A tyrosine on one of the target's helices marks one end of this site, which runs across a hydrophobic patch edged with charged residues to a proline-containing loop. The target is ribosomal RNA large subunit methyltransferase H from Bacillota, and the binder is a helical minibinder of 94 residues. All structures and binding effects described here are computed, not measured.

Target sequence: MKITLLAVGSLKEEYFRRAAEEYMMRLAPYAEVKIIEIPEYKTTPSASIANLEQALDREGAAIIKSIPKGSVPIALAIEATPQSSLQFASYLGRLRDSGQGQVCFIIGGSHGLSDAAKRACTDKLSFGPLTLPHQLARIILLEQIYRAFKIMRNEPYHK

Starting binder: GFDEEYEAYEKELREKVKKFSEEQRKKFLELVEKFLEEAKELRNEAWMRSIMTILLMIAEYFVEKGLSSEDFESLKSELEKLFKDLEEYFEANR

Computed backbone of the complex, before any changes:
Amino acid sequence: MKITLLAVGSLKEEYFRRAAEEYMMRLAPYAEVKIIEIPEYKTTPSASIANLEQALDREGAAIIKSIPKGSVPIALAIEATPQSSLQFASYLGRLRDSGQGQVCFIIGGSHGLSDAAKRACTDKLSFGPLTLPHQLARIILLEQIYRAFKIMRNEPYHK
Amino acid sequence: GFDEEYEAYEKELREKVKKFSEEQRKKFLELVEKFLEEAKELRNEAWMRSIMTILLMIAEYFVEKGLSSEDFESLKSELEKLFKDLEEYFEANR
């Protein structure tokens, strides 16, 4: 299975970078995983609604261009119905078993995701009702992917 | 059940951070446990398991590296963003 995380922004804190590296290592036996970072378009705290929409549109256009060809693009979106870990493992297993083994998870930045980027995605995913800071959202997604493979293989989860 | 998982997590976290100085251990546990107690009210076990697992991994990193004041304030800042989002969520859903 090939899994791409297409994320706006970078991991600025060393403890977040080390957490991501750990999950990347743990995932290596189960899937080819890579992370593509899209630069976050910075705005001022006083940015107008129009300026925020422009930032979203620029980020969205870059996301769409970066989606790997032949992949299933899935947006992390708060409006989606939250998934249990069992439901997510079942979903990922169905993609693998149906020959859709190239997956691209898309994580917006502090501005969220543009409507165009969401429409480019075939599915939406949520793990809970909160909008997460983008750094933490990435680590949570990596952890949930690892947990899903442990569930699919009926293996004990080791922290 | 989840309550037993949560209790086991708290025991493991407290055991791991015994290697911190007493001051560092107290402020780290105060921050993390206070956040988790509030976050439990979301009643979302998958989200909670993920957060608990990640915070334990971060604690292990700090045990190995040492918990600098800069790292503590950084983690506190990240968790405070989530505190604010939790408060807004609960206010909107009361």

The binder's third helix crosses the target's Leu136, Ile139 and Ile140, and its fourth runs from the target's Tyr15 to the loop around Leu130. Each variant is compared with the baseline, the best design up to that point.

R49N is predicted to reduce target engagement sharply. The binder's Arg49, in helix 3, rests against the target's Arg147, whereas asparagine hydrogen-bonds to Ser85. The pose shifts, and the binder's Ser50 loses its hydrogen bond to the target's Glu143. That wider disturbance may outweigh any benefit of separating like charges, and Arg49 stays.

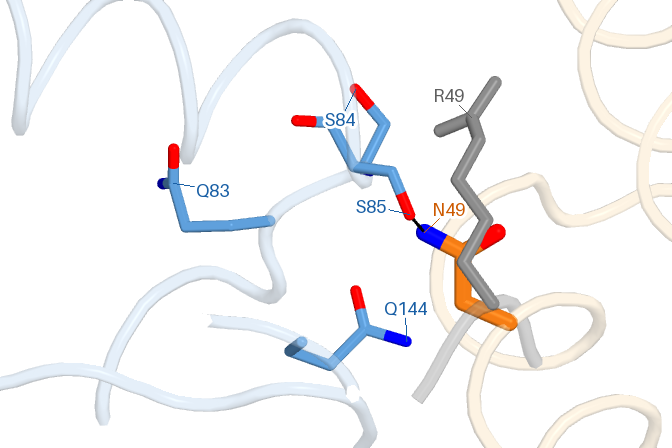
R49N near the target's Ser84, Ser85 and Gln144, with the old binder laid onto the new pose, the old side chain gray, the new one orange and target residues blue. Here and below, any dashes link polar atoms that lie close in one sampled model; the text follows the consensus of the predictions, so the two can differ.

Taken on its own, T53S appears to favor binding in the prediction and becomes the baseline. The binder's Thr53, in helix 3, hydrogen-bonds to the target's Arg147 and touches Tyr157. Serine instead hydrogen-bonds to Tyr157 and lies against Glu143, while the binder's Ile54 gains contact with the target's Tyr23. Dropping the methyl group probably lets the hydroxyl fit this polar spot better.

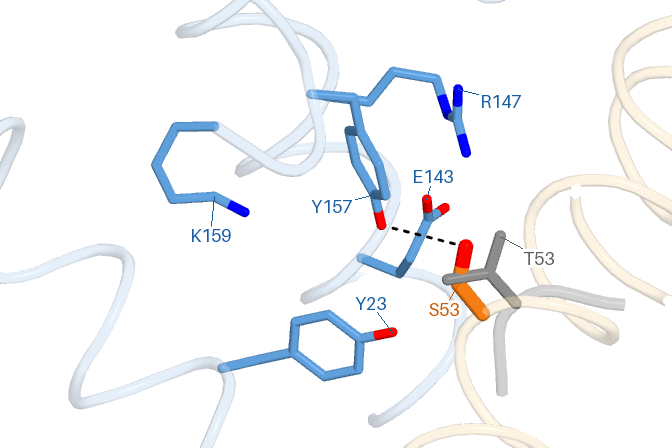
T53S with the target's Tyr23, Glu143, Arg147 and Tyr157.

When S74F enters the baseline, predicted binding is greatly weakened. The binder's Ser74, in helix 4, hydrogen-bonds to the target's Glu13 and Tyr15. With phenylalanine, the complex cannot be modelled reliably. The ring has no hydroxyl and is probably too large for so close an approach, so serine is kept.

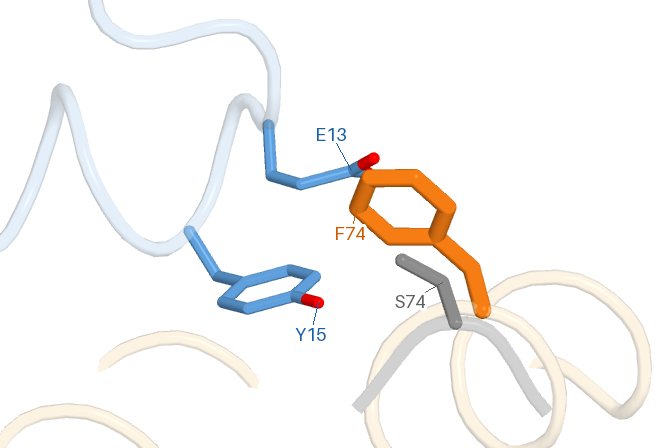
S74F laid onto the earlier pose, beside the target's Glu13 and Tyr15.

L82G leaves computed engagement comparable to the baseline and is not kept. The binder's Leu82, in helix 4, only grazes the target's His134 and Leu136 here, and glycine is just as marginal beside Leu132 and Pro133. The leucine seems to contribute little.

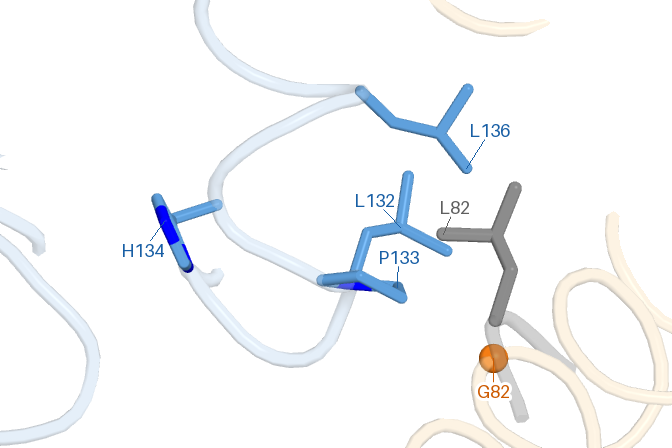
L82G with the target's Leu132, Pro133, His134 and Leu136.

By itself, M57V is expected to favor binding and is carried forward. The binder's Met57, in helix 3, stretches across the target's Glu22, Tyr23 and Arg26, while valine sits against Ala19, Glu22 and Tyr23. The binder's Ile54 also gains a backbone hydrogen bond to Tyr23 and contact with Glu143, suggesting that the compact side chain lets the helix settle more snugly.

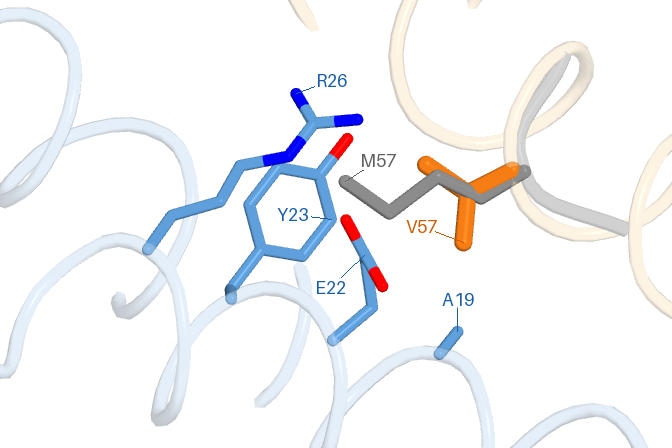
M57V with the target's Ala19, Glu22, Tyr23 and Arg26.

Introducing S53I, I54M and F62W together weakens predicted binding severely, and none is kept. In the baseline, the binder's Ser53 hydrogen-bonds to the target's Tyr23 and Tyr157, Ile54 covers Ile139 and Ile140, and Phe62 meets Tyr15. The variant has no dependable pose. Losing the hydroxyl or crowding these helix 3 positions could be responsible, but the edits cannot be separated.

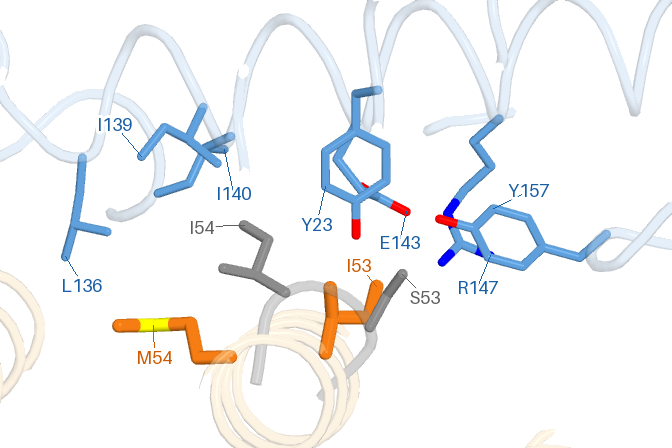
S53I and I54M laid onto the earlier pose, among the target's Tyr23, Ile139, Ile140, Glu143 and Tyr157.

With Y61I, modelled engagement falls below the baseline. The binder's Tyr61, late in helix 3, spreads over the target's Glu14, Tyr15 and Arg18. Isoleucine reaches only Tyr15, and the binder adopts a different pose. A broad ring seems to suit this surface better, so tyrosine remains.

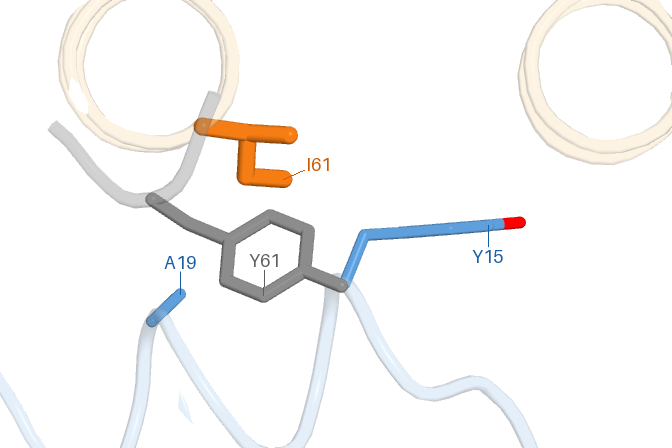
Y61I near the target's Tyr15 and Ala19, with the old binder laid onto the new pose.

W47L alone appears binding-neutral in the calculation and is not adopted. The binder's Trp47, early in helix 3, leans on the target's Pro129 and Leu130, and leucine retains the Leu130 contact. A smaller hydrophobic side chain apparently serves this loop about as well.

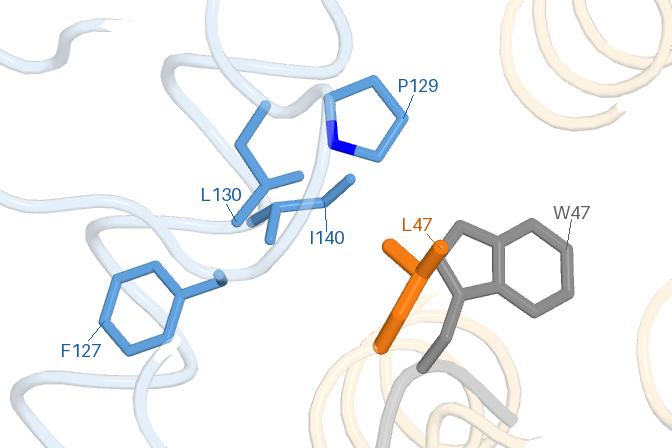
W47L with the target's Phe127, Pro129, Leu130 and Ile140.

When E12Q, N44V and I54S are combined, binding is predicted to weaken, and the baseline stands. The binder's residue 12, in helix 1, only skims the target's C-terminal end in either form, while its loop residue 44 comes closer to Pro129 as valine. Ser54 hydrogen-bonds to the target's Tyr23 but gives up isoleucine's contacts with Ile139, Ile140 and Glu143. Uncovering the hydrophobic patch is a plausible cost, though I54S is not tested alone.

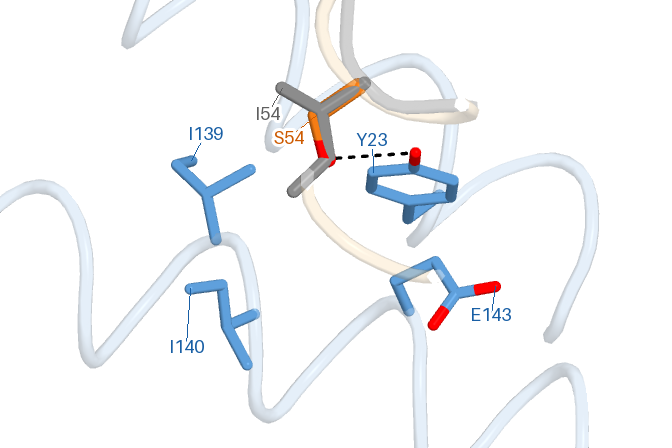
I54S with the target's Tyr23, Ile139, Ile140 and Glu143.

The predicted engagement of D85R is comparable to the baseline, so the edit is left out. The binder's Asp85, in helix 4, scarcely reaches the target's Leu132. Arginine extends along the loop from Leu130 to Pro133 and hydrogen-bonds to the backbone of Thr131 and Leu132. The contacts do not explain why this brings no gain.

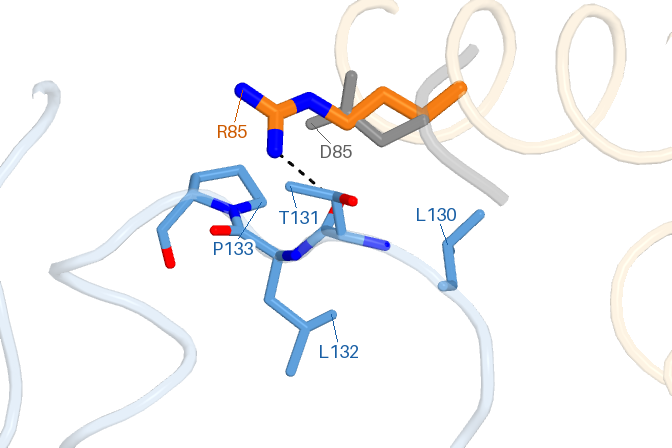
D85R with the target's Leu130, Thr131, Leu132 and Pro133.

On its own, Q24N is computed to be binding-neutral and is not retained. The binder's residue 24, in helix 2, makes no lasting contact with the target as either amide, which probably explains why shortening it matters little.

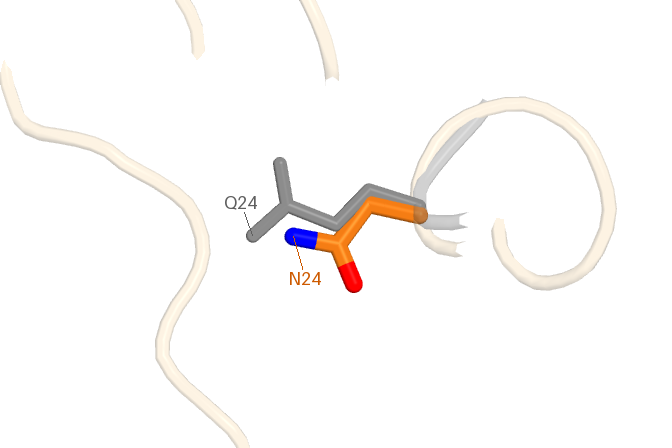
Q24N, with no target residue close enough to be drawn.

Placing F62D in the baseline greatly weakens predicted binding. The binder's Phe62 lies against the target's Tyr15, and with aspartate no trustworthy pose emerges. A small, charged carboxylate is probably a poor substitute for a nonpolar ring here, and phenylalanine stays.

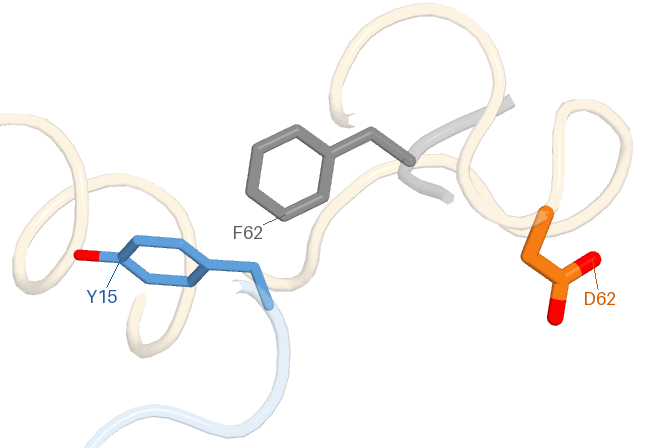
F62D laid onto the earlier pose, beside the target's Tyr15.

F62H, L82Y and F90I together reduce computed engagement sharply and are discarded. The binder's His62 loses the contact with the target's Tyr15, and its Ile90, in helix 4, loses the one with Pro129. Its residue 82 moves from the target's Leu136 to Leu132, and the pose shifts. The loss at Tyr15 echoes F62D, but any of these edits could contribute.

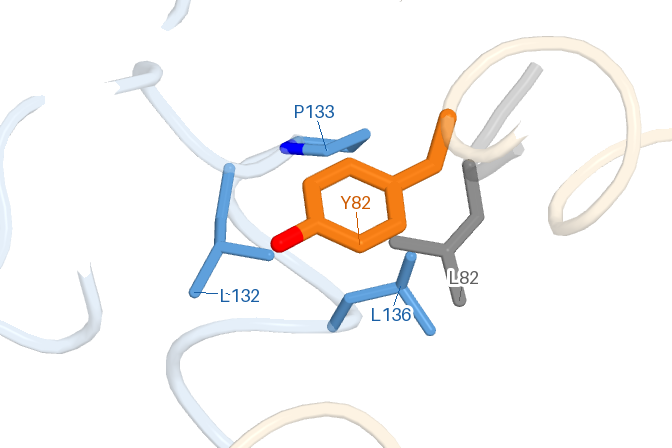
L82Y with the target's Leu132, Pro133 and Leu136.

Taken together, Y61W, S74Y and E78V are predicted to disfavor binding strongly, and none is kept. The binder's Trp61 still covers the target's Glu14, Tyr15 and Arg18, but Tyr74 touches Glu13 without serine's hydrogen bonds, and Val78, in helix 4, loses glutamate's contact with Phe16. The pose shifts, and the salt bridge from the binder's Glu64 to Arg18 disappears. Given S74F, bulk at position 74 is a likely contributor.

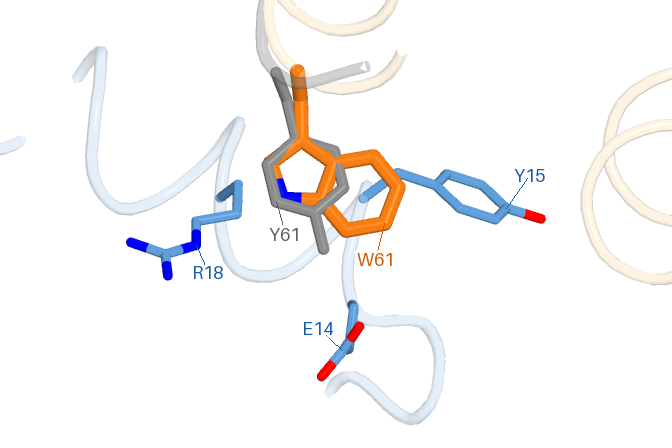
Y61W with the target's Glu14, Tyr15 and Arg18.

When A46D, L75F and L82V are introduced, predicted binding improves, making this variant the baseline. The binder's Ala46, at the start of helix 3, only brushes the target, whereas aspartate meets Ser84 and Ser85 and hydrogen-bonds to the backbone of Ser85. The binder's Phe75, in helix 4, keeps leucine's contact and backbone hydrogen bond with the target's Tyr15, and residue 82 moves from Leu136 to Pro133. A carboxylate is a good acceptor for a backbone amide, but the gain belongs to the set.

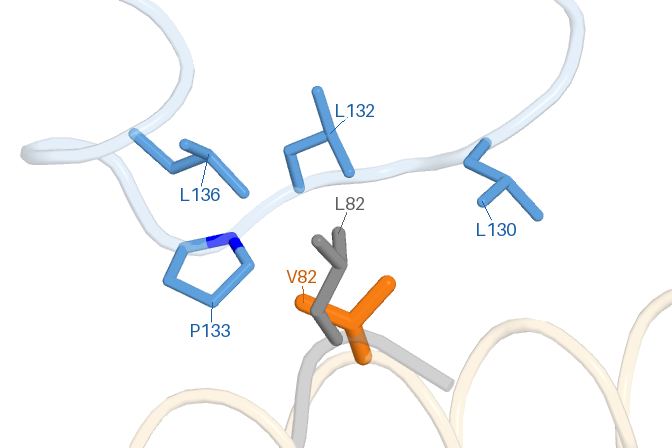
L82V with the target's Leu130, Leu132, Pro133 and Leu136.

With L42V, Y61R and Y89M, modelled engagement drops far below the baseline, which is retained. The binder's residue 42, in helix 2, moves from the target's Leu130 to Pro129, while Met89, in helix 4, touches both, as tyrosine does. Arg61 forms a salt bridge with the target's Glu22 but leaves Glu14 and Tyr15, and the binder's Ser53 loses its hydrogen bonds to Tyr23. Losing the ring at 61 may matter, as with Y61I, though its share is unknown.

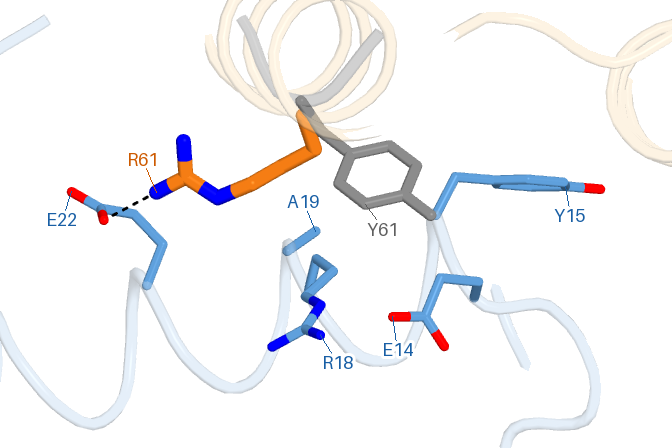
Y61R with the target's Glu14, Tyr15, Arg18, Ala19 and Glu22.

The best design overall carries A46D, T53S, M57V, L75F and L82V. It is predicted to bind far better than the start, with a confidently modelled interface.

Final binder: GFDEEYEAYEKELREKVKKFSEEQRKKFLELVEKFLEEAKELRNEDWMRSIMSILLVIAEYFVEKGLSSEDFESFKSELEKVFKDLEEYFEANR

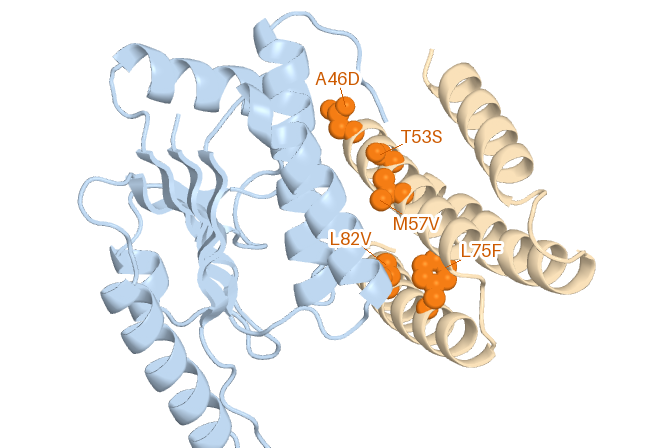
The whole final complex, with the target pale blue, the binder pale orange and side chains that differ from the start as orange spheres.

The predictions favor a binder that closely surrounds the target's Tyr15, with Tyr61 and Phe62 as aromatic partners, Ile58 and Phe75 alongside, and a small hydrogen-bonding serine at 74. In the middle, they favor the binder's Ile51 and Ile54 over the target's hydrophobic patch, a compact valine at 57 beside Tyr23, and serines at 50 and 53 for hydrogen bonds to Glu143, Tyr23 and Tyr157. The target's Leu130 loop takes hydrophobic contacts from binder positions 42, 47, 86 and 89, with leucine tolerated at 47. Asp46 beside the target's Ser85 is supported only as part of a combination.

The predictions argue against a ring at binder position 74, aspartate at 62, isoleucine at 61 and asparagine at 49, and less directly against bulk at 53 or a small polar residue at 54. Extra contacts alone, as with arginine at 85, need not improve predicted binding.